Engineer: The target is cob(I)yrinic acid a,c-diamide adenosyltransferase: MEKINLELAKKVIAGAEKEAGNIGVQMVISVMDDGGNLVATHRMDDAWLASVDIARNKAWTAVALKMPTSNLEEATVPNAELWGLNTTNQGKIVVFGGGFPLEKDGKIVGAVGVSGGAVPQDVQVAQAAVDTFNAEK

The starting antibody Fv, with heavy (HC) and light (LC) chains each numbered sequentially, is: VH: EVQLVQSGAEVKKPGSSVKVSCKASGYTFNDYIISWVRQAPGQGLEWMGEIVPISGTTYYAQKFQGRVTITADESTSTAYMELSSLRSEDTAVYYCARSDYSRGGALEYWGQGTLVTVSS VL: NFMLTQPHSVSESPGKTVTISCTRSSGSIIMNLVQWYQQRPGSAPTTVIYRNSNRPSGVPDRFSGSIDSSSNSASLTISGLKTEDEADYYCQSRDYQIVYTVFGGGTKLTVL

Predicted complex (target, then binder):
């Protein structure tokens, strides 16, 4: 299968939710397909409302730029070449960690985005989503 | 003043196990990952595995799967690496290092290293 | 899994510039951030570059890092070479797909 369907997206999100529960942080987890189309989003109870948009945009950024969102931090600090990248695309581009492409057979088939805690916590939960994807794909 | 202080050098016989400790200070232990890296004499750096202390999630290099166990104890801010079924080729300096996924997996702070010598 | 390949050794004269390469065997170099470590004999490694091009506090600005997608490689460049730069240098990257850290084989820098 070269596209993420809803059944797989729900499993990926469940893996992320388990890790969020393990670390005690309420998260929003979003999964997109390879076209940047939303497949599923879960907001854990009491997760920040702002994280709905942020998690979705982390997933979008990861598929649209074909890289983890953490990779953008170095290029987008003040005085770096891409300072202001986060203002393009109507503000969709998130330039800090918590978004990962999902890959199968060397191809990006979608992405996951997580928001709700500190950036290291978001990345940890997003890594659990990636781990679940790789176990199920 | 992040510090990682490891347990002292050990001499082991083949077939036995070793458990190396790594006590962290100067930061919130559960916020960062502890990785274990070894270096055989005259050789390069070799990643063994890591632990996410807050969840207990571990990842191991395939080469060591089944022989290595990494644990963490938040109450003492200490991570442990245990390597079983030791062979002479396991003679190496074993390092712990603190890493952070949001920084690309950089190993920013290293312990002083623990020499483990396996000899018959 | 991918490998990171470095030259076994490089040498250059004081005051000159050296570049140490780190080539990724499969998958794109841009997918994972690259770190560089300096190790002197008998010592633990220390970070000289993280996240492709950032210097930790205390690392001189004559150390720089870059990546080149066309050659699928990262580079550590040391300008104004000093004798204290003589050390082993390792590149490193982390694969988030199956979660493992890869080091290059290391490069011995000699300052003649």
């Amino acid at each position: 299968m070269e596209k993420i369907n809803l059944e797989l997206a729900k499993k990926v999100i469940a893996g992320a939710e388990k890790e969020a529960g393990n670390i005690g942080v309420q998260m929003v987890i979003s999964v997109m397909d390879d076209g940047g189309n939303l497949v599923a989003t879960h907001r854990m109870d009491d997760a920040w409302l702002a994280s709905v948009d942020i998690a979705r945009n982390k997933a979008w950024t990861a598929v649209a730029l074909k890289m983890p969102t953490s990779n953008l931090e170095e290029a987008t600090v003040p005085n770096a070449e891409l300072w202001g990248l986060n203002t393009t695309n109507q503000g969709k581009i998130v330039v800090f960690g918590g978004g990962f492409p999902l890959e199968k057979d060397g191809k990006i088939v979608g992405a996951v985005g997580v928001s709700g805690g500190a950036v290291p916590q978001d990345v940890q939960v997003a890594q659990a989503a990636v781990d679940t994807f790789n176990a199920e794909k | 003043e992040v510090q990682l202080v490891q347990s002292g050098a050990e001499v082991k016989k083949p077939g036995s196990s070793v458990k190396v400790s790594c006590k962290a200070s100067g930061y919130t232990f559960n916020d960062y990952i502890i990785s274990w890296v070894r270096q055989a004499p005259g050789q390069g750096l070799e990643w063994m595995g890591e632990i996410v202390p807050i969840s207990g999630t571990t990842y191991y290099a395939q080469k060591f799967q089944g022989r290595v166990t990494i644990t963490a104890d938040e109450s003492t801010s200490t991570a442990y690496m245990e390597l079983s079924s030791l062979r002479s080729e396991d003679t190496a300096v074993y390092y712990c290092a603190r890493s952070d996924y949001s920084r690309g997996g950089a190993l920013e702070y290293w312990g002083q290293g623990t020499l483990v010598t396996v000899s018959s | 899994n991918f490998m990171l390949t470095q030259p076994h050794s490089v040498s250059e004269s004081p005051g000159k510039t050296v570049t140490i390469s780190c080539t990724r065997s499969s998958g794109s170099i841009i997918m994972n951030l690259v770190q560089w470590y300096q190790q002197r004999p008998g010592s633990a490694p220390t970070t000289v570059i993280y996240r492709n091009s950032n210097r930790p506090s205390g690392v001189p600005d004559r150390f720089s890092g870059s990546i080149d997608s066309s050659s699928n490689s990262a580079s550590l460049t040391i300008s104004g070479l000093k004798t204290e730069d003589e050390a082993d240098y390792y590149c490193q990257s982390r694969d988030y797909q199956i979660v493992y850290t890869v080091f290059g084989g290391g490069t011995k820098l000699t300052v003649l």

Analyst: All structures and binding outcomes here are computed estimates, with no experimental measurement behind them.

Engineer: Would the mutant with HC S102G and LC Y96R outcompete the starting design?

Analyst: No, it is predicted to lose by a wide margin. LC Tyr96 rests against target Pro68, Phe100 and Pro101 and hydrogen-bonds to Glu103, while HC Ser102 only grazes the target. The mutant cannot be placed reliably. Arginine may be a poor substitute for a ring on that nonpolar patch, though glycine could also loosen the HC loop.

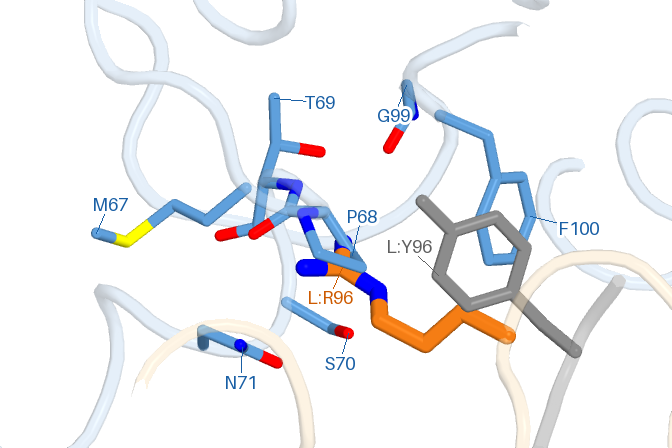
LC Y96R is overlaid on the earlier pose, with the old side chain gray, the new one orange, and target residues including Pro68 and Phe100 blue. These views use one predicted model apiece and draw its polar contacts as dashes; the text goes by what most predictions agree on, which may be fewer bonds.

Engineer: Is it true that LC N52F with LC R94L would leave binding unaffected?

Analyst: No, predicted binding drops. LC Asn52 only brushes target Glu74, as LC Arg94 does target Gln127. With the mutant's placement uncertain, these faint contacts don't explain the loss.

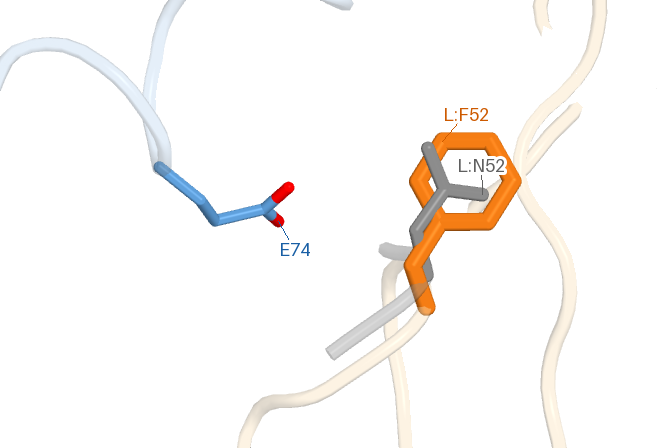
LC N52F is shown beside target Glu74.

Engineer: HC I54M with HC G104N: keep or toss?

Analyst: Keep; predicted binding improves greatly, and this becomes the working design. HC Ile54 touches target Ile23, whereas the longer, flexible methionine also reaches Gln121 and Gln124. HC Asn104 skims target Asn71, where glycine has no lasting contact.

Elsewhere, hydrogen bonds form from HC Ser55 to target Gln124 and from LC Tyr50 to target Glu74, while LC Ile30 loses its backbone bond to target Asn71. Methionine's reach may help, but neither replacement can take sole credit.

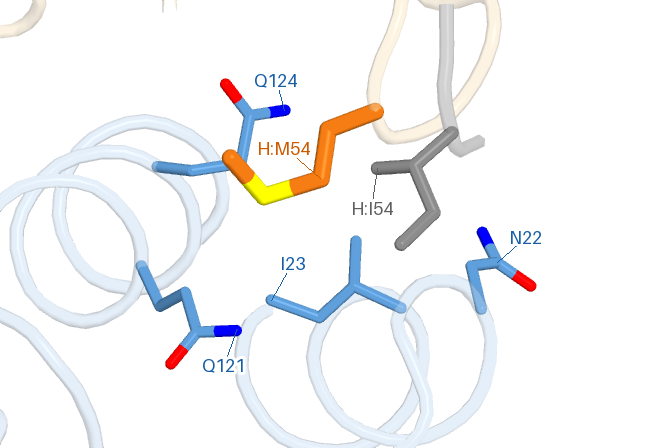
HC I54M is shown with target Asn22, Ile23, Gln121 and Gln124.

Engineer: Does the mutant with LC I30R and LC Y96S bind more tightly than the working design?

Analyst: No, much less tightly, by prediction. LC Ile30 hardly meets target Asn71, while LC Tyr96 covers the patch around target Phe100. No dependable complex emerges, but serine seems too small to cover that surface and still reach target Glu103.

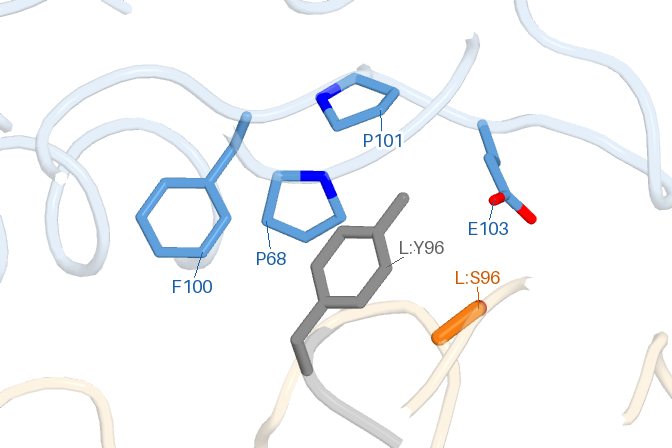
LC Y96S is overlaid on the earlier pose beside target Pro68, Phe100, Pro101 and Glu103.

Engineer: Classify HC N104D with LC R51Y: affinity-enhancing, affinity-reducing or neutral?

Analyst: Strongly affinity-reducing, as modelled. LC Arg51 forms a salt bridge with target Glu73 and lies against Glu74, and HC Asn104 sits by target Asn71. The mutant's arrangement is unresolved, but removing a positive charge and adding a negative one probably suits this acidic stretch of helix poorly.

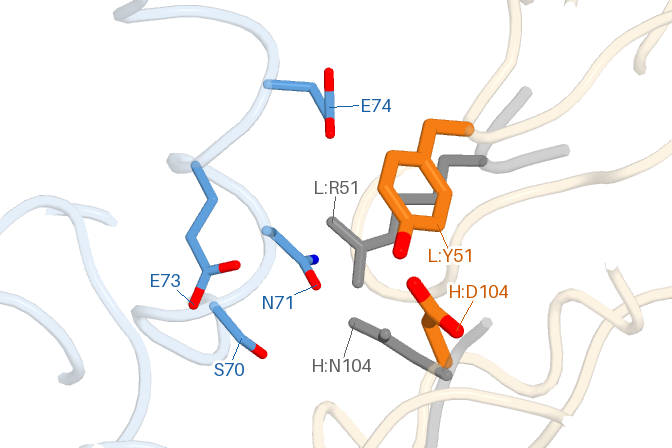
LC R51Y and HC N104D are shown with target Ser70, Asn71, Glu73 and Glu74.

Engineer: Suppose someone swaps in HC S55D and LC Q97R. Is that an upgrade?

Analyst: No, a predicted downgrade. HC Ser55 hydrogen-bonds to target Glu19 and Gln124; aspartate keeps the Gln124 bond but puts a negative charge beside Glu19. LC Arg97 trades glutamine's hydrogen bond to the target Glu103 backbone for a salt bridge with its side chain. Repulsion at Glu19 may outweigh whatever that bridge offers.

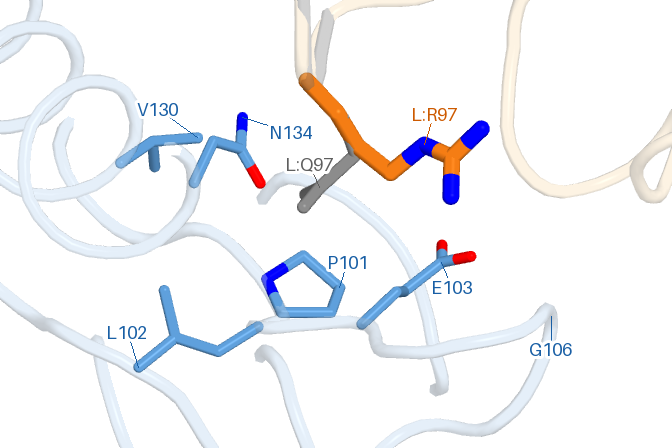
LC Q97R is shown with target residues including Glu103 and Asn134.

Engineer: Would HC R103D with LC Y96H outcompete the working design?

Analyst: No, it is expected to fall far behind. HC Arg103 leans on target Gln127, and LC Tyr96 spans the nonpolar patch and target Glu103. The new contacts are uncertain. Either the charge reversal or histidine's smaller, more polar ring could be responsible.

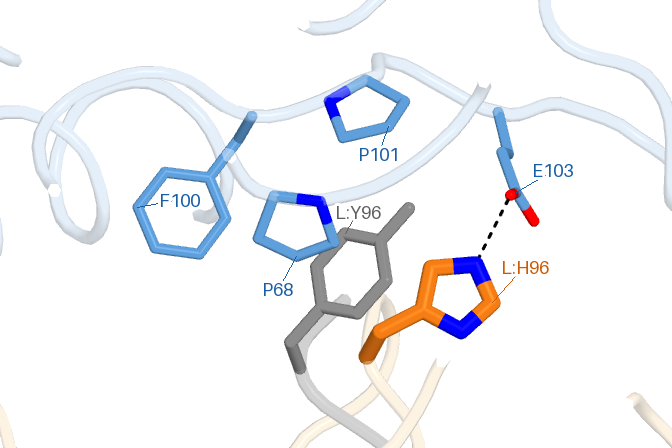
LC Y96H is shown with target Pro68, Phe100, Pro101 and Glu103.

Engineer: Is binding unaffected by HC V52H with LC Q97F?

Analyst: No, computed binding falls sharply. HC Val52 sits against target Gln124, and LC Gln97 hydrogen-bonds to the target Glu103 backbone. The mutant has no trustworthy placement, but phenylalanine's side chain cannot supply that bond, and histidine may fit poorly in valine's space.

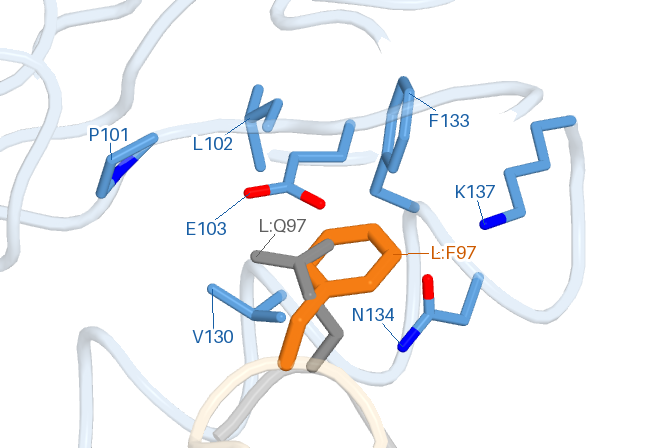
LC Q97F is shown with target residues including Glu103, Val130 and Asn134.

Engineer: HC Y59N with HC Y101N: keep or toss?

Analyst: Toss; predicted binding is far weaker. HC Tyr59 touches and hydrogen-bonds to target Asp131. HC Tyr101 bonds to target Glu73 and lies across Val119, Pro120 and Val123. The mutant's contacts are unresolved, but asparagine, although able to hydrogen-bond, probably lacks the reach and broad face these sites use.

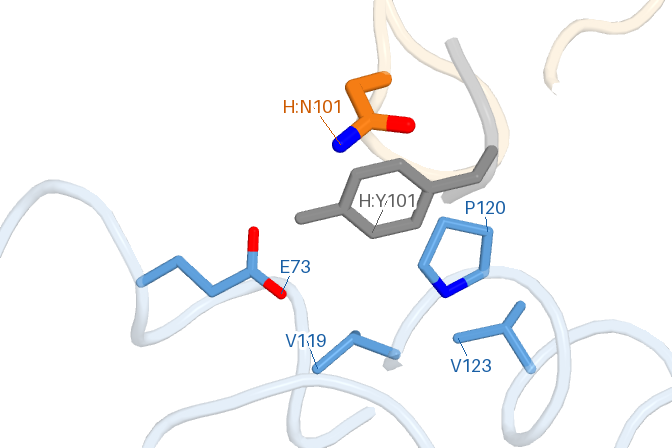
HC Y101N is overlaid on the earlier pose beside target Glu73, Val119, Pro120 and Val123.

Engineer: Does LC R51K with LC R94Y give tighter binding than the working design?

Analyst: Yes, it is modelled as tighter, and both replacements carry forward. LC Lys51 stays against target Glu74 and moves the salt bridge there from Glu73, preserving a positive charge by the acidic pair. Neither residue at LC 94 holds a steady contact at this stage. The hydrogen bonds from HC Ser55 to target Gln124 and LC Tyr50 to target Glu74 disappear, so the contacts don't fully explain the gain.

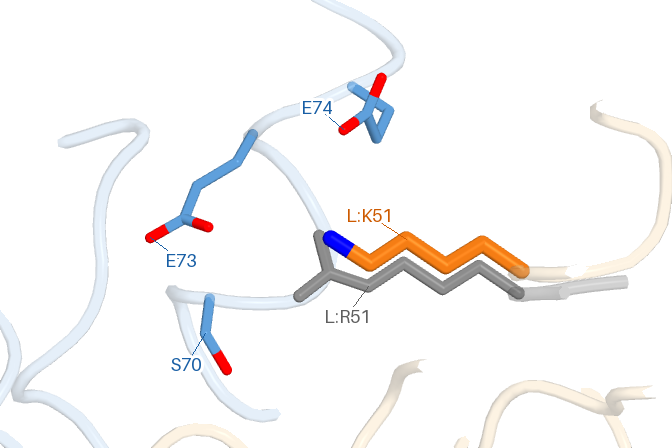
LC R51K is shown with target Ser70, Glu73 and Glu74.

Engineer: How would you classify HC M54N with LC I30Y for affinity?

Analyst: About neutral in the prediction, so the working design stands. HC Met54 contacts target Ile23, Pro120 and Gln121; asparagine instead hydrogen-bonds to Gln124. LC 30 only grazes target Asn71 either way. HC Ser55 regains its bond to target Gln124, while losses include the LC Lys51 salt bridge. The new polar contacts may offset what is lost, suggesting methionine is not essential.

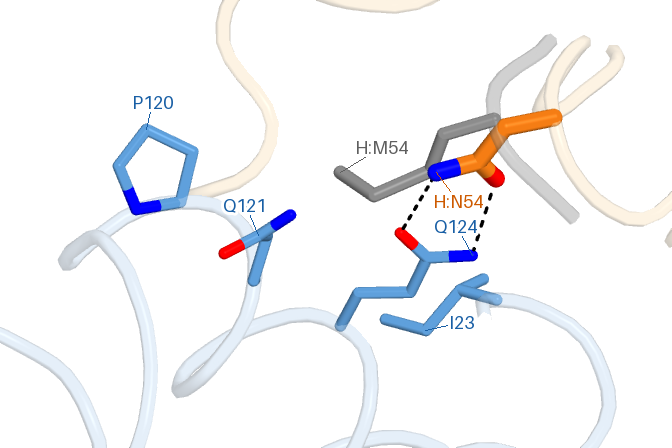
HC M54N is shown with target Ile23, Pro120, Gln121 and Gln124.

Engineer: Suppose HC V52H and LC M31E go in. Would that be an upgrade?

Analyst: No, a large predicted downgrade. HC His52 loses valine's contact with target Gln124. LC Glu31 retains the backbone hydrogen bond to target Asn71, but gives up methionine's contact with Lys66 and brings a like charge near Glu103. Both replacements could hurt, through lost packing and repulsion respectively.

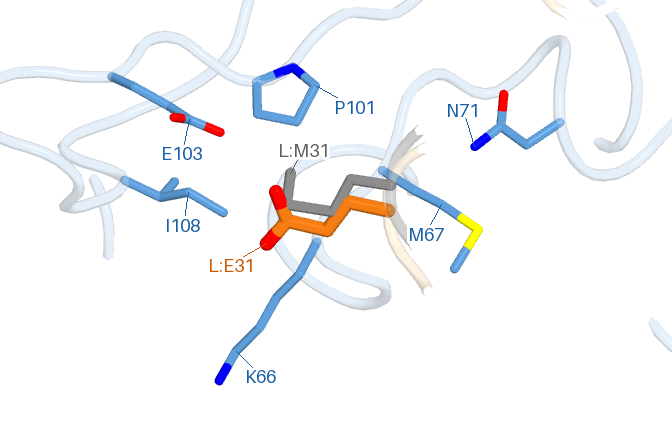
LC M31E is shown with target residues including Lys66, Asn71 and Glu103.

Engineer: Would the mutant with LC L33F and LC Y96L outcompete the working design?

Analyst: No, it is predicted to lose heavily. LC 33 meets target Asn71 with either side chain. LC Leu96 keeps contact with target Pro68 and Phe100 and the backbone bond to Gln127, but loses Pro101 and the hydrogen bond to Glu103. That suggests nonpolar character alone is not enough here.

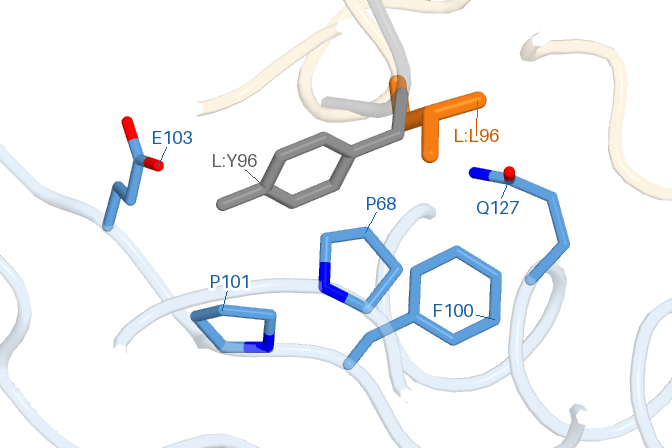
LC Y96L is shown with target Pro68, Phe100, Pro101, Glu103 and Gln127.

Engineer: Is it true that HC V52T with LC Y96W leaves binding unchanged?

Analyst: No, modelled binding drops steeply. HC Thr52, though similar to valine in shape, loses the contact with target Gln124. LC Trp96 keeps target Pro68 and Pro101 and adds Lys66 and Met67, but loses Phe100 and the bonds to Glu103 and Gln127. The larger ring seems to sit differently, though threonine may share the blame.

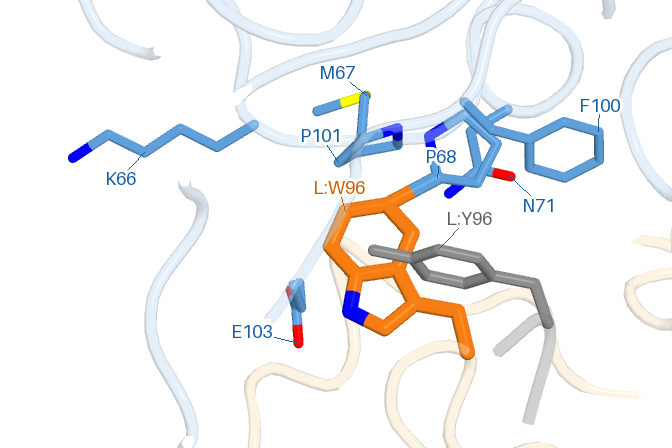
LC Y96W is shown with target residues including Lys66, Met67, Pro68 and Pro101.

Engineer: HC A106P with LC M31I: keep or toss?

Analyst: Keep; predicted binding improves, and both join the working design. HC 106 has no lasting target contact before or after. LC Ile31 keeps the backbone bond to target Asn71 but drops methionine's contact with Lys66. Elsewhere, HC Ser55 gains contact with target Ile23, and LC Leu33 leaves target Asn71. These shifts don't clearly explain the gain; proline might stiffen its loop helpfully.

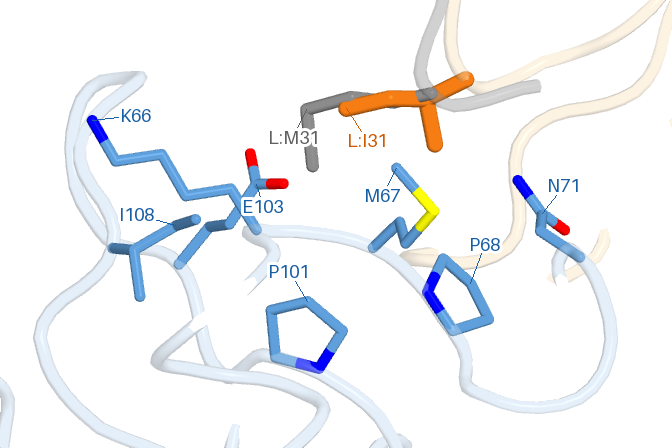
LC M31I is shown with target residues including Lys66, Asn71 and Glu103.

Engineer: Which design is best overall?

Analyst: The one carrying HC I54M, G104N and A106P with LC M31I, R51K and R94Y. It is predicted to bind far better than the start, with a confidently modelled interface. Its sequence is: VH: EVQLVQSGAEVKKPGSSVKVSCKASGYTFNDYIISWVRQAPGQGLEWMGEIVPMSGTTYYAQKFQGRVTITADESTSTAYMELSSLRSEDTAVYYCARSDYSRNGPLEYWGQGTLVTVSS VL: NFMLTQPHSVSESPGKTVTISCTRSSGSIIINLVQWYQQRPGSAPTTVIYKNSNRPSGVPDRFSGSIDSSSNSASLTISGLKTEDEADYYCQSYDYQIVYTVFGGGTKLTVL

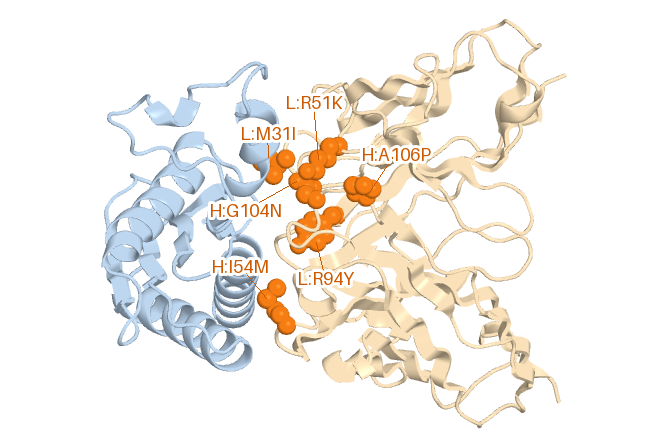
The final complex shows the target in pale blue, the binder in pale orange, and side chains that differ from the start as orange spheres.

Engineer: What does this target want from a binder?

Analyst: The predictions favor tyrosine at LC 96, covering target Pro68, Phe100 and Pro101 while bonding to Glu103, and compact, nonpolar valine at HC 52 against target Gln124. Every mutant altering either fares much worse, though always alongside another replacement. They also favor HC Tyr59 at target Asp131, HC Tyr101 between target Glu73 and Val123, and a positive charge at LC 51 near target Glu73 and Glu74.

Uncharged polar groups support these in the final model: HC Ser55 and Thr57 bond to target Glu19, HC Asn104 to target Asn71, and LC Tyr94 to target Gln127. HC Arg103 bonds to target Gln124, and HC 54 appears to accept either methionine's packing or asparagine's hydrogen bond. The predictions argue against shrinking the interface tyrosines or placing acidic side chains near target Glu19, Glu73, Glu74 or Glu103.